A nanobody against a mixed polar and nonpolar surface of an RRM domain

A surface that interleaves nonpolar side chains with charged and hydrogen-bonding groups poses a chemical problem: a binder must cover the former without stranding the latter away from water. The site studied here, on an RRM domain-containing protein from Protostomia, was such a surface, assembled from helix, strand and loop residues.

The target sequence was: MILFLLGQSLGYGFVNYVRQEDALKAVSTLNGLRLQNKTIKVSFARPSSESIKGANLYVSGLPKSMSQPELENLFRPYGQIITSRILSDNITG

The starting nanobody was: EVQLVESGGGLVQAGGSLRLSCVASGITSGVNYMAWYRQPPGNERDWVATIINDRIFYADSVKGRFTVSRDNAKNTLYLQMNSLEPEDTATYYCWDILSLIWGQGTLVTVSS

Co-folded model of the target and the binder:
Amino acid sequence: MILFLLGQSLGYGFVNYVRQEDALKAVSTLNGLRLQNKTIKVSFARPSSESIKGANLYVSGLPKSMSQPELENLFRPYGQIITSRILSDNITG
Amino acid sequence: EVQLVESGGGLVQAGGSLRLSCVASGITSGVNYMAWYRQPPGNERDWVATIINDRIFYADSVKGRFTVSRDNAKNTLYLQMNSLEPEDTATYYCWDILSLIWGQGTLVTVSS
């Protein structure tokens, strides 16, 4: 099967947790982690979303080779994840 | 180039124990950013445990029975599995977070 490179990862993504305390644990553990010559940054995303009881994290500095499942694997230990995604290579970076 | 080789799998009776090893080569930062996953027969790969520096996290299904440890002098990550149950039957994989490399897996079979 031929895989087309329709939008490569921009090295940015989001991870939304059920519980805010789990998101805080992820920030304290992963922010500043060096990953394939890059330093990842993990912070709370804006704007706040009171309709979601957990916290949405913005993640940057991810290796461009990292897939969404690998992003989820990295963030899996800290709590239950509602959603995760990696931004594709387009002008949204 | 990072390579990971798991070992220590085998057949064990329910209630028994096994210790898995994951030897990393080509790694320069030690085994400080690693995880264990398992794939039960006919199922998707499922998270078991993760070590990030001095913090270790466990899936609820294994908490209290499995213990992760490491020996950075040997670039080896361990998974001590106690009180094994048939539901623990799976191929166990280690994953290096920094390089995104997986090992080949080691089969654990727990019989009743």

Residues were numbered sequentially along each chain, without an antibody numbering scheme. All structures and binding effects were predicted from modelled interfaces, and none was measured. Each variant was built on, and compared with, the best design so far, termed the incumbent. Substitutions always refer to the binder.

The first variant carried T50K in CDR2. The starting design had no reliable docked position, so no contacts could be assigned to T50. The predicted effect on binding was negative. The variant was no more convincingly placed, which left the comparison uncertain and without a structural explanation.

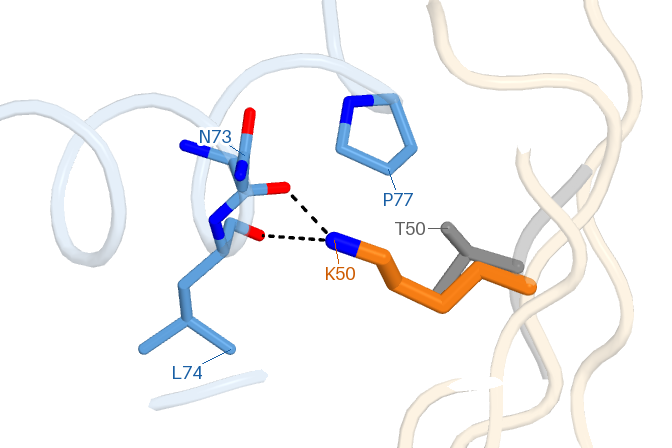
T50K is shown near target N73, L74 and P77, with the old side chain gray, the new one orange and target residues blue. Dashes in these pictures mark polar contacts in a single prediction; the description keeps to bonds found in a majority of the models.

R55F in CDR2 was paired with L98I in CDR3, again at positions whose contacts were unknown. The double mutant was expected to bind less avidly than the incumbent. Its placement also remained uncertain, and neither substitution could be singled out as the cause.

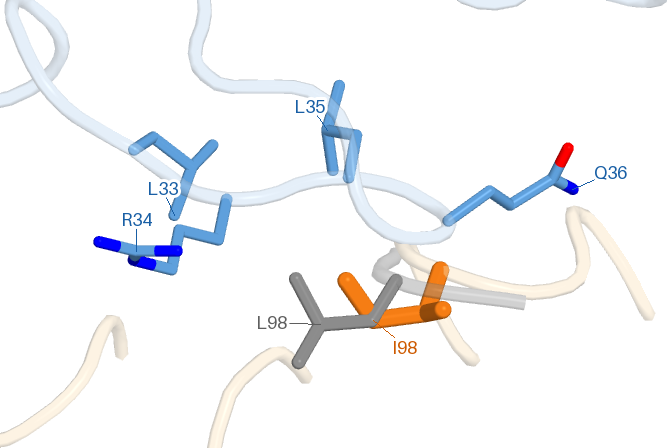
L98I is shown with target L33, R34, L35 and Q36.

L98S replaced the same unplaced leucine with a small polar residue. The modelling suggested that this might render the binder far more potent. A defined complex emerged, in which S98 hydrogen-bonded to the backbone of target R34 and formed a backbone-to-backbone hydrogen bond with target Q36. The smaller side chain probably let CDR3 approach the end of the target strand closely enough for the main chains to pair. This variant became the incumbent.

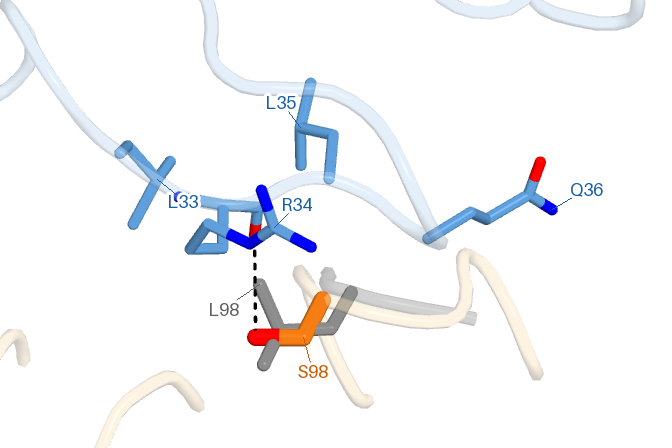
L98S is shown beside target L33, R34, L35 and Q36.

S99Y altered the next CDR3 residue, whose backbone hydrogen-bonded to target Q36. There was reason to expect binding to be neither stronger nor weaker. Y99 kept the bond, and its ring apparently added nothing useful, so serine was retained.

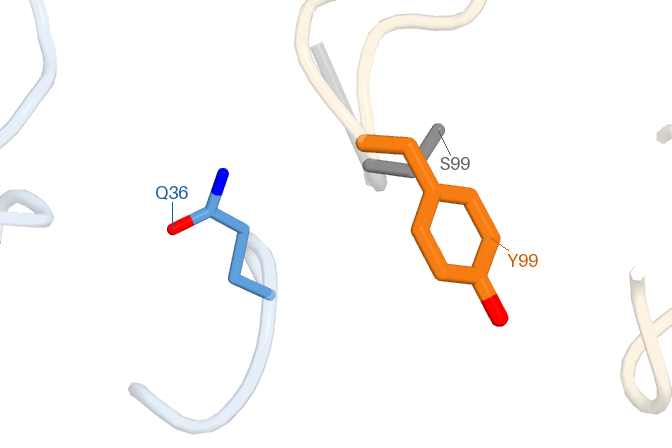
S99Y is shown with target Q36.

S99I put a branched aliphatic residue at the same backbone contact. In the model, the binder appeared to bind less tightly. I99 lost the hydrogen bond and only grazed target Q36. Since the larger tyrosine had been tolerated, branching close to the main chain was a likelier cause than bulk.

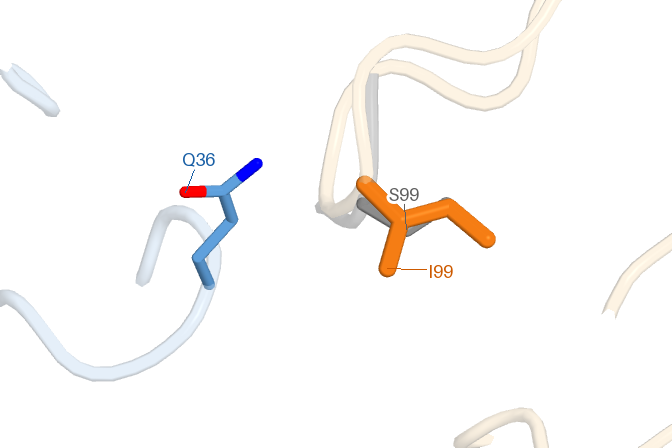
S99I is shown with target Q36.

The binder was next changed by W95F, at a CDR3 tryptophan that rested against target N73 and L74. A large impairment of binding was predicted, and the complex could no longer be placed with confidence. Phenylalanine, although aromatic, presumably covered too little of this helical surface to replace the indole.

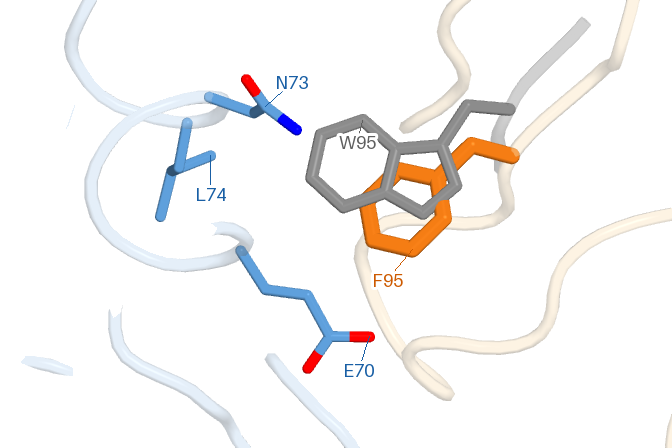
W95F is shown near target E70, N73 and L74.

L100Y replaced a CDR3 leucine that lay against target M66. Its computed effect on binding was strongly negative, and no dependable arrangement of the two proteins remained. The methionine contact may have suited a compact aliphatic partner better than a long, rigid ring with a polar tip.

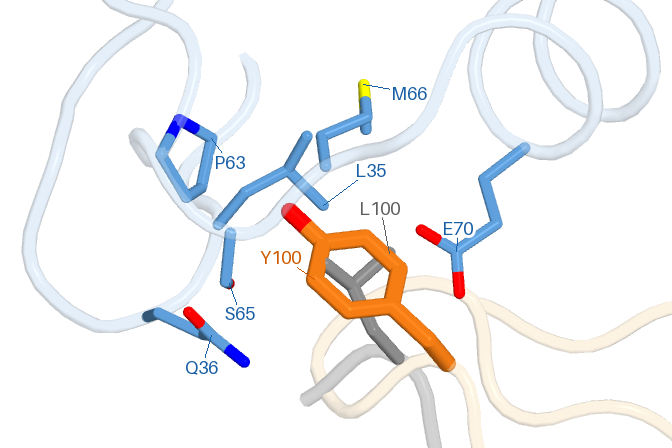
L100Y is shown among target L35, Q36, P63, M66 and E70.

I52V removed one carbon from a CDR2 side chain in contact with target T29. The mutant was predicted to bind more avidly than the incumbent. V52 still touched T29, so the contacts did not explain the gain, although the shorter side chain may have fitted more easily. I52V was carried forward alongside L98S.

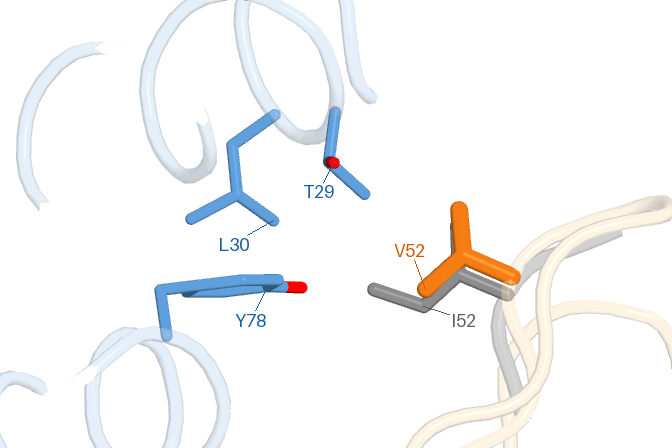
I52V is shown with target T29, L30 and Y78.

F57H exchanged a CDR2 ring that packed against target K25, T29, P77 and Y78. By prediction, it rendered the binder much less potent, and the docking became unreliable. The phenyl ring had bridged two helical stretches of the target, and a smaller, more polar imidazole was probably a poor match for their proline, aromatic and aliphatic surfaces.

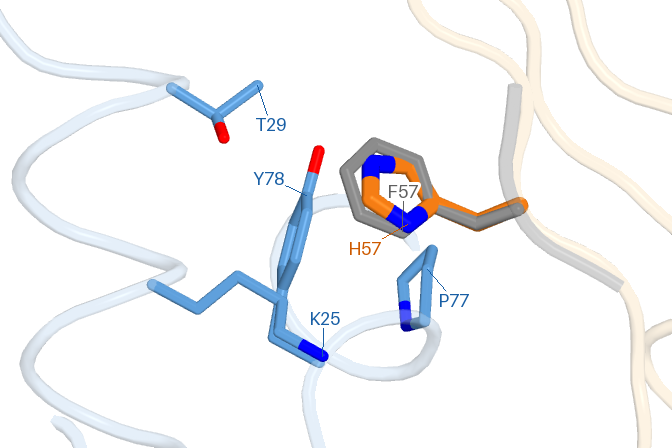
F57H is shown with target K25, T29, P77 and Y78.

S29F and Y33T were introduced together in CDR1. Binder S29 had no persistent target contact, whereas binder Y33 lay against target L33. There was reason to expect stronger binding from the pair. F29 likewise found no lasting partner, and T33 preserved the contact with target L33. The contacts therefore did not account for the improvement, and neither substitution could be credited alone. Both entered the incumbent.

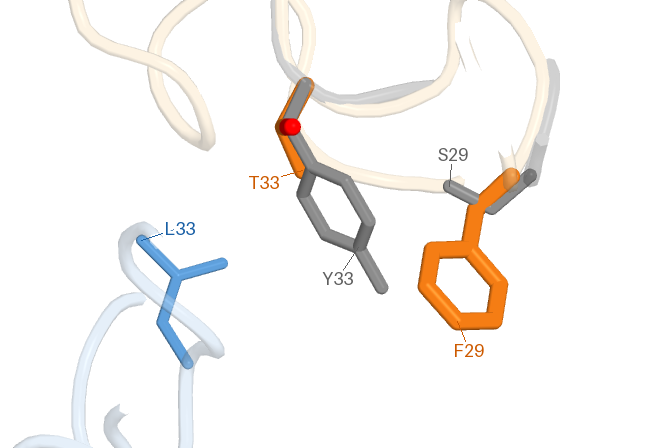
The Y33T and S29F variant is shown with target L33.

S98D placed a carboxylate on the CDR3 residue whose backbone paired with that of target Q36. The modelled binder appeared to bind far less tightly and had no well-defined position on the target. A larger, charged group was plausibly hard to accommodate so close to the target main chain.

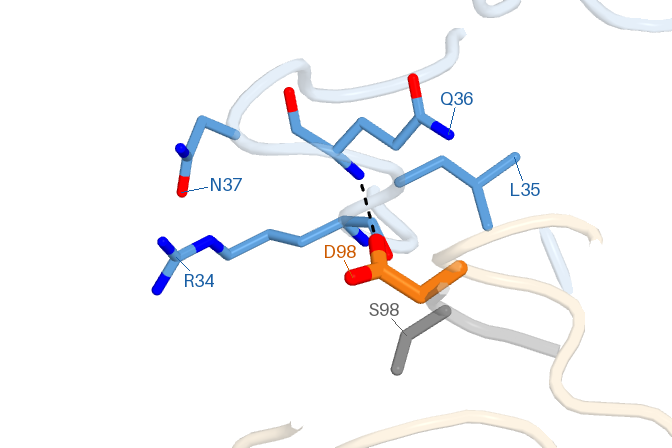
S98D is shown near target R34, L35, Q36 and N37.

R55K changed a CDR2 arginine that hydrogen-bonded to target S28 and T29 and also packed against the latter. No net effect on binding was predicted. K55 bonded to the backbone of S28 and kept the packing on T29, suggesting that either long, basic side chain could serve. Arginine stayed in place.

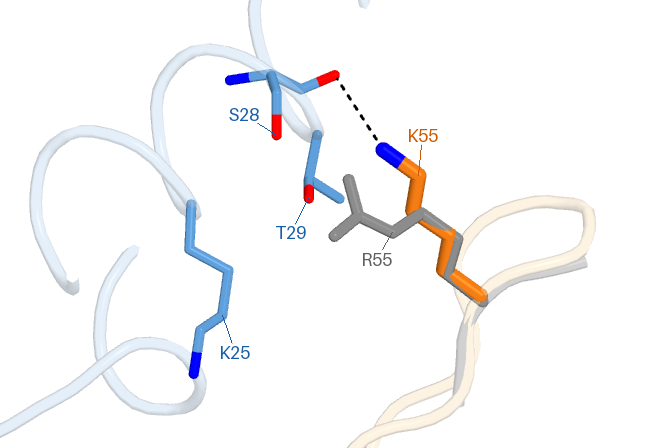
R55K is shown with target K25, S28 and T29.

S98N tested a neutral amide at the backbone pairing with target Q36. The predicted effect on binding was strongly negative. N98 hydrogen-bonded to the Q36 backbone, but the bond between the two main chains was lost. Charge alone was thus unlikely to explain the aspartate result, and size was the more probable common factor.

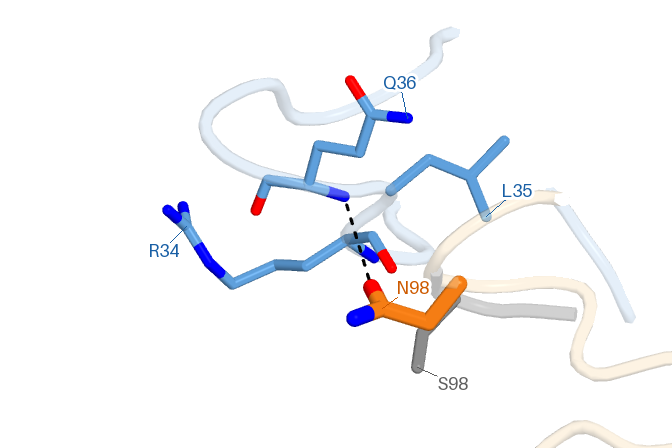
S98N is shown with target R34, L35 and Q36.

T50R in CDR2 was combined with I97L in CDR3. T50 by now packed against target P77, while I97 only brushed target L33, L35 and L74. The double mutant was expected to bind far less avidly, and it yielded no trustworthy complex. Arginine may have crowded the proline, but the altered branching at position 97 could also have contributed.

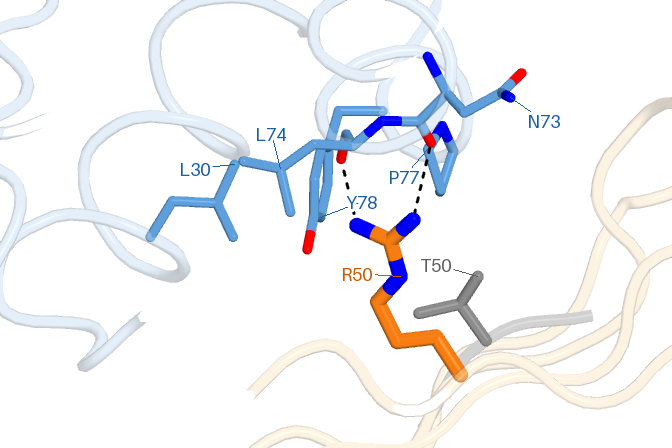
T50R is shown near target L30, N73, L74, P77 and Y78.

V52S made the CDR2 residue resting on target T29 smaller and polar. The calculations indicated that this might leave the binder much less potent, and its position on the target became uncertain. Taken with I52V, the result suggested a need for a nonpolar side chain of about valine's size, with isoleucine somewhat too large and serine too small or too hydrophilic.

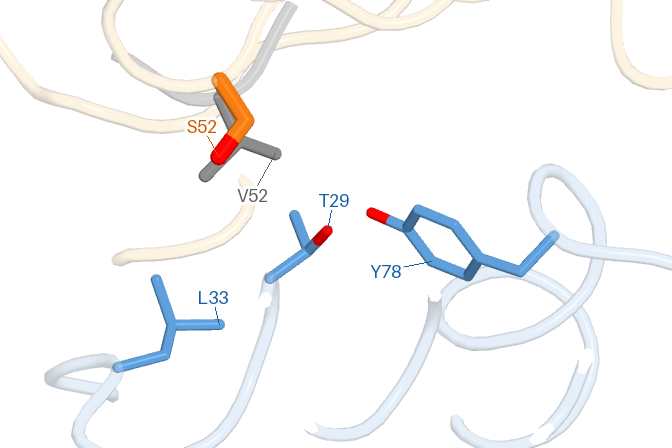
V52S is shown with target T29, L33 and Y78.

R55S and F57I jointly altered the arginine bonded to target S28 and T29 and the ring spanning target K25, T29, P77 and Y78. There was reason to expect weaker binding. S55 made only marginal contact with T29, and I57 retained P77 and Y78 alone. Both shorter side chains had withdrawn from the helix bearing T29, which probably explained the loss, although their shares could not be separated.

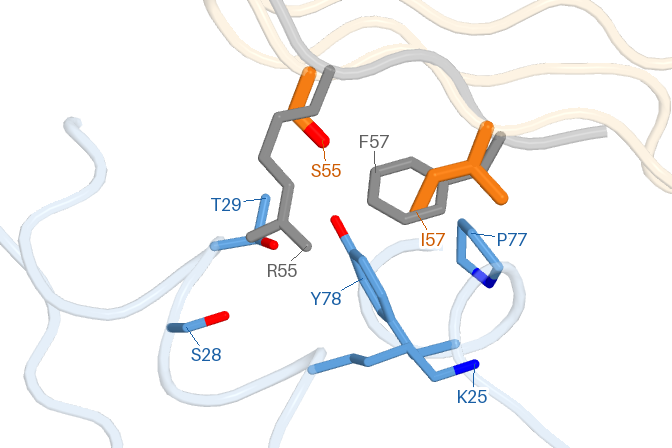
F57I and R55S are shown with target K25, S28, T29, P77 and Y78.

R55E and F57W revisited those two contacts with an opposite charge and a larger ring. The binder appeared, in the model, to bind less tightly. E55 hydrogen-bonded to target T29 but lost the bond to S28, and W57 touched target K25, P77 and Y78. Neither packed against T29 any longer, a possible cause that could not be assigned to one substitution.

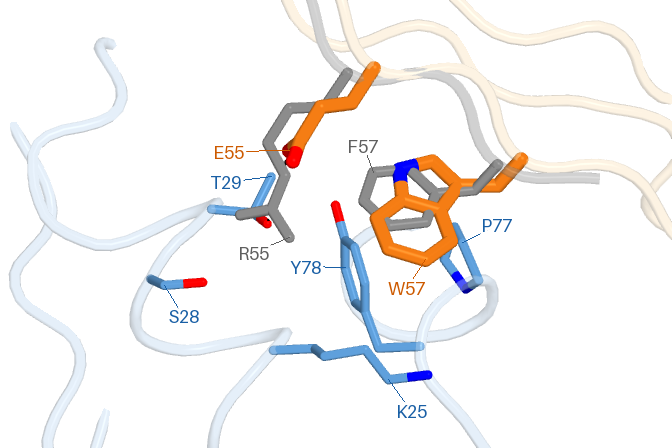
F57W and R55E are shown with target K25, S28, T29, P77 and Y78.

The binder was then changed by T50K once more, this time with T50 known to lie against target P77 in the model. What followed was a large predicted impairment, with no credible docking. This isolated substitution supported the inference that a long, charged side chain fitted poorly against the proline, in keeping with the variant containing T50R.

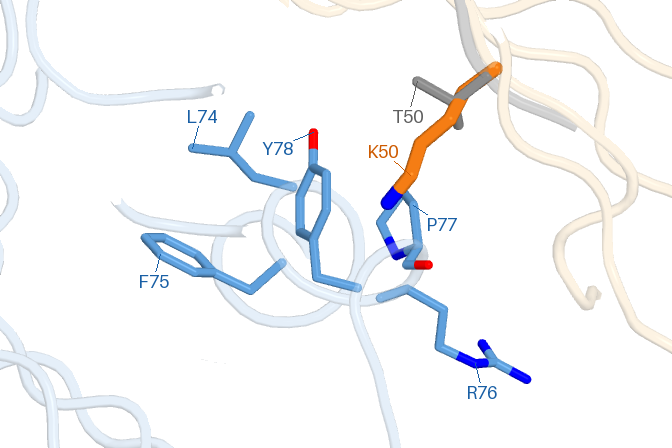
T50K, with the variant laid onto the earlier design's pose, is shown near target L74, F75, R76, P77 and Y78.

S98R introduced a long, basic side chain at the main-chain contact with target Q36. Its computed effect on binding was strongly negative. R98 kept the backbone-to-backbone bond, so the contacts did not explain the loss. Arginine's bulk, or its charge near target R34, may have been responsible; every alternative examined here was larger than serine.

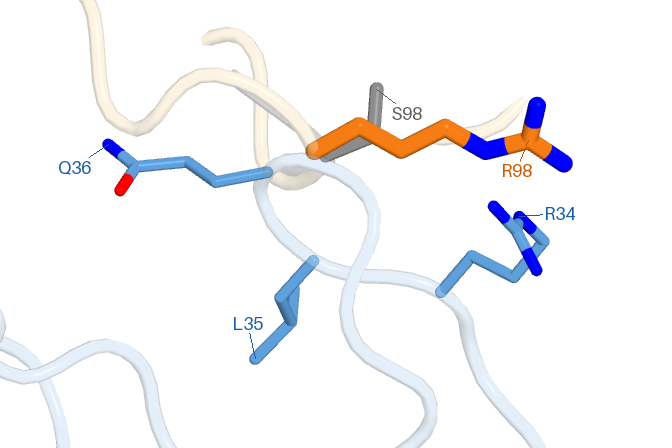
S98R is shown with target R34, L35 and Q36.

The best design overall carried S29F, Y33T, I52V and L98S. It was predicted to bind far better than the starting nanobody, through a confidently modelled interface.

Its sequence was: EVQLVESGGGLVQAGGSLRLSCVASGITFGVNTMAWYRQPPGNERDWVATIVNDRIFYADSVKGRFTVSRDNAKNTLYLQMNSLEPEDTATYYCWDISSLIWGQGTLVTVSS

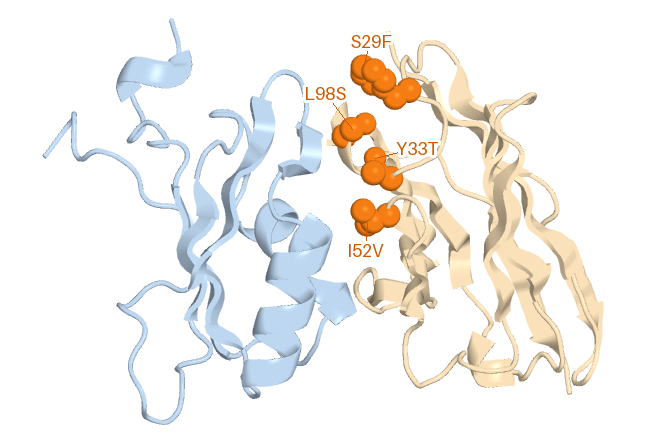
The final complex is shown with the target pale blue, the binder pale orange and the side chains that differ from the start as orange spheres.

In CDR3, the predictions favored a small serine at position 98, whose backbone paired with target Q36, together with tryptophan at 95 against target N73 and L74 and leucine at 100 against target L35 and M66. In CDR2, they favored a compact threonine at 50 on target P77, valine at 52 on target T29, a long basic residue at 55 reaching target S28 and T29, and phenylalanine at 57 bridging target K25, T29, P77 and Y78. Binder T33 covered target L33, although its benefit was never separated from that of F29. The framework also took part through residues that were never varied: Y37 hydrogen-bonded to the backbone of target N73, D46 formed a salt bridge with target R76, and W47 packed against target R76 and P77.

The predictions disfavored larger residues at binder position 98, long cationic ones at 50, polar replacements at 52 and 57, a smaller ring at 95, isoleucine at 99 and tyrosine at 100. Overall, they favored closely sized, largely nonpolar side chains over the target helices and an uncrowded backbone contact at the end of its strand.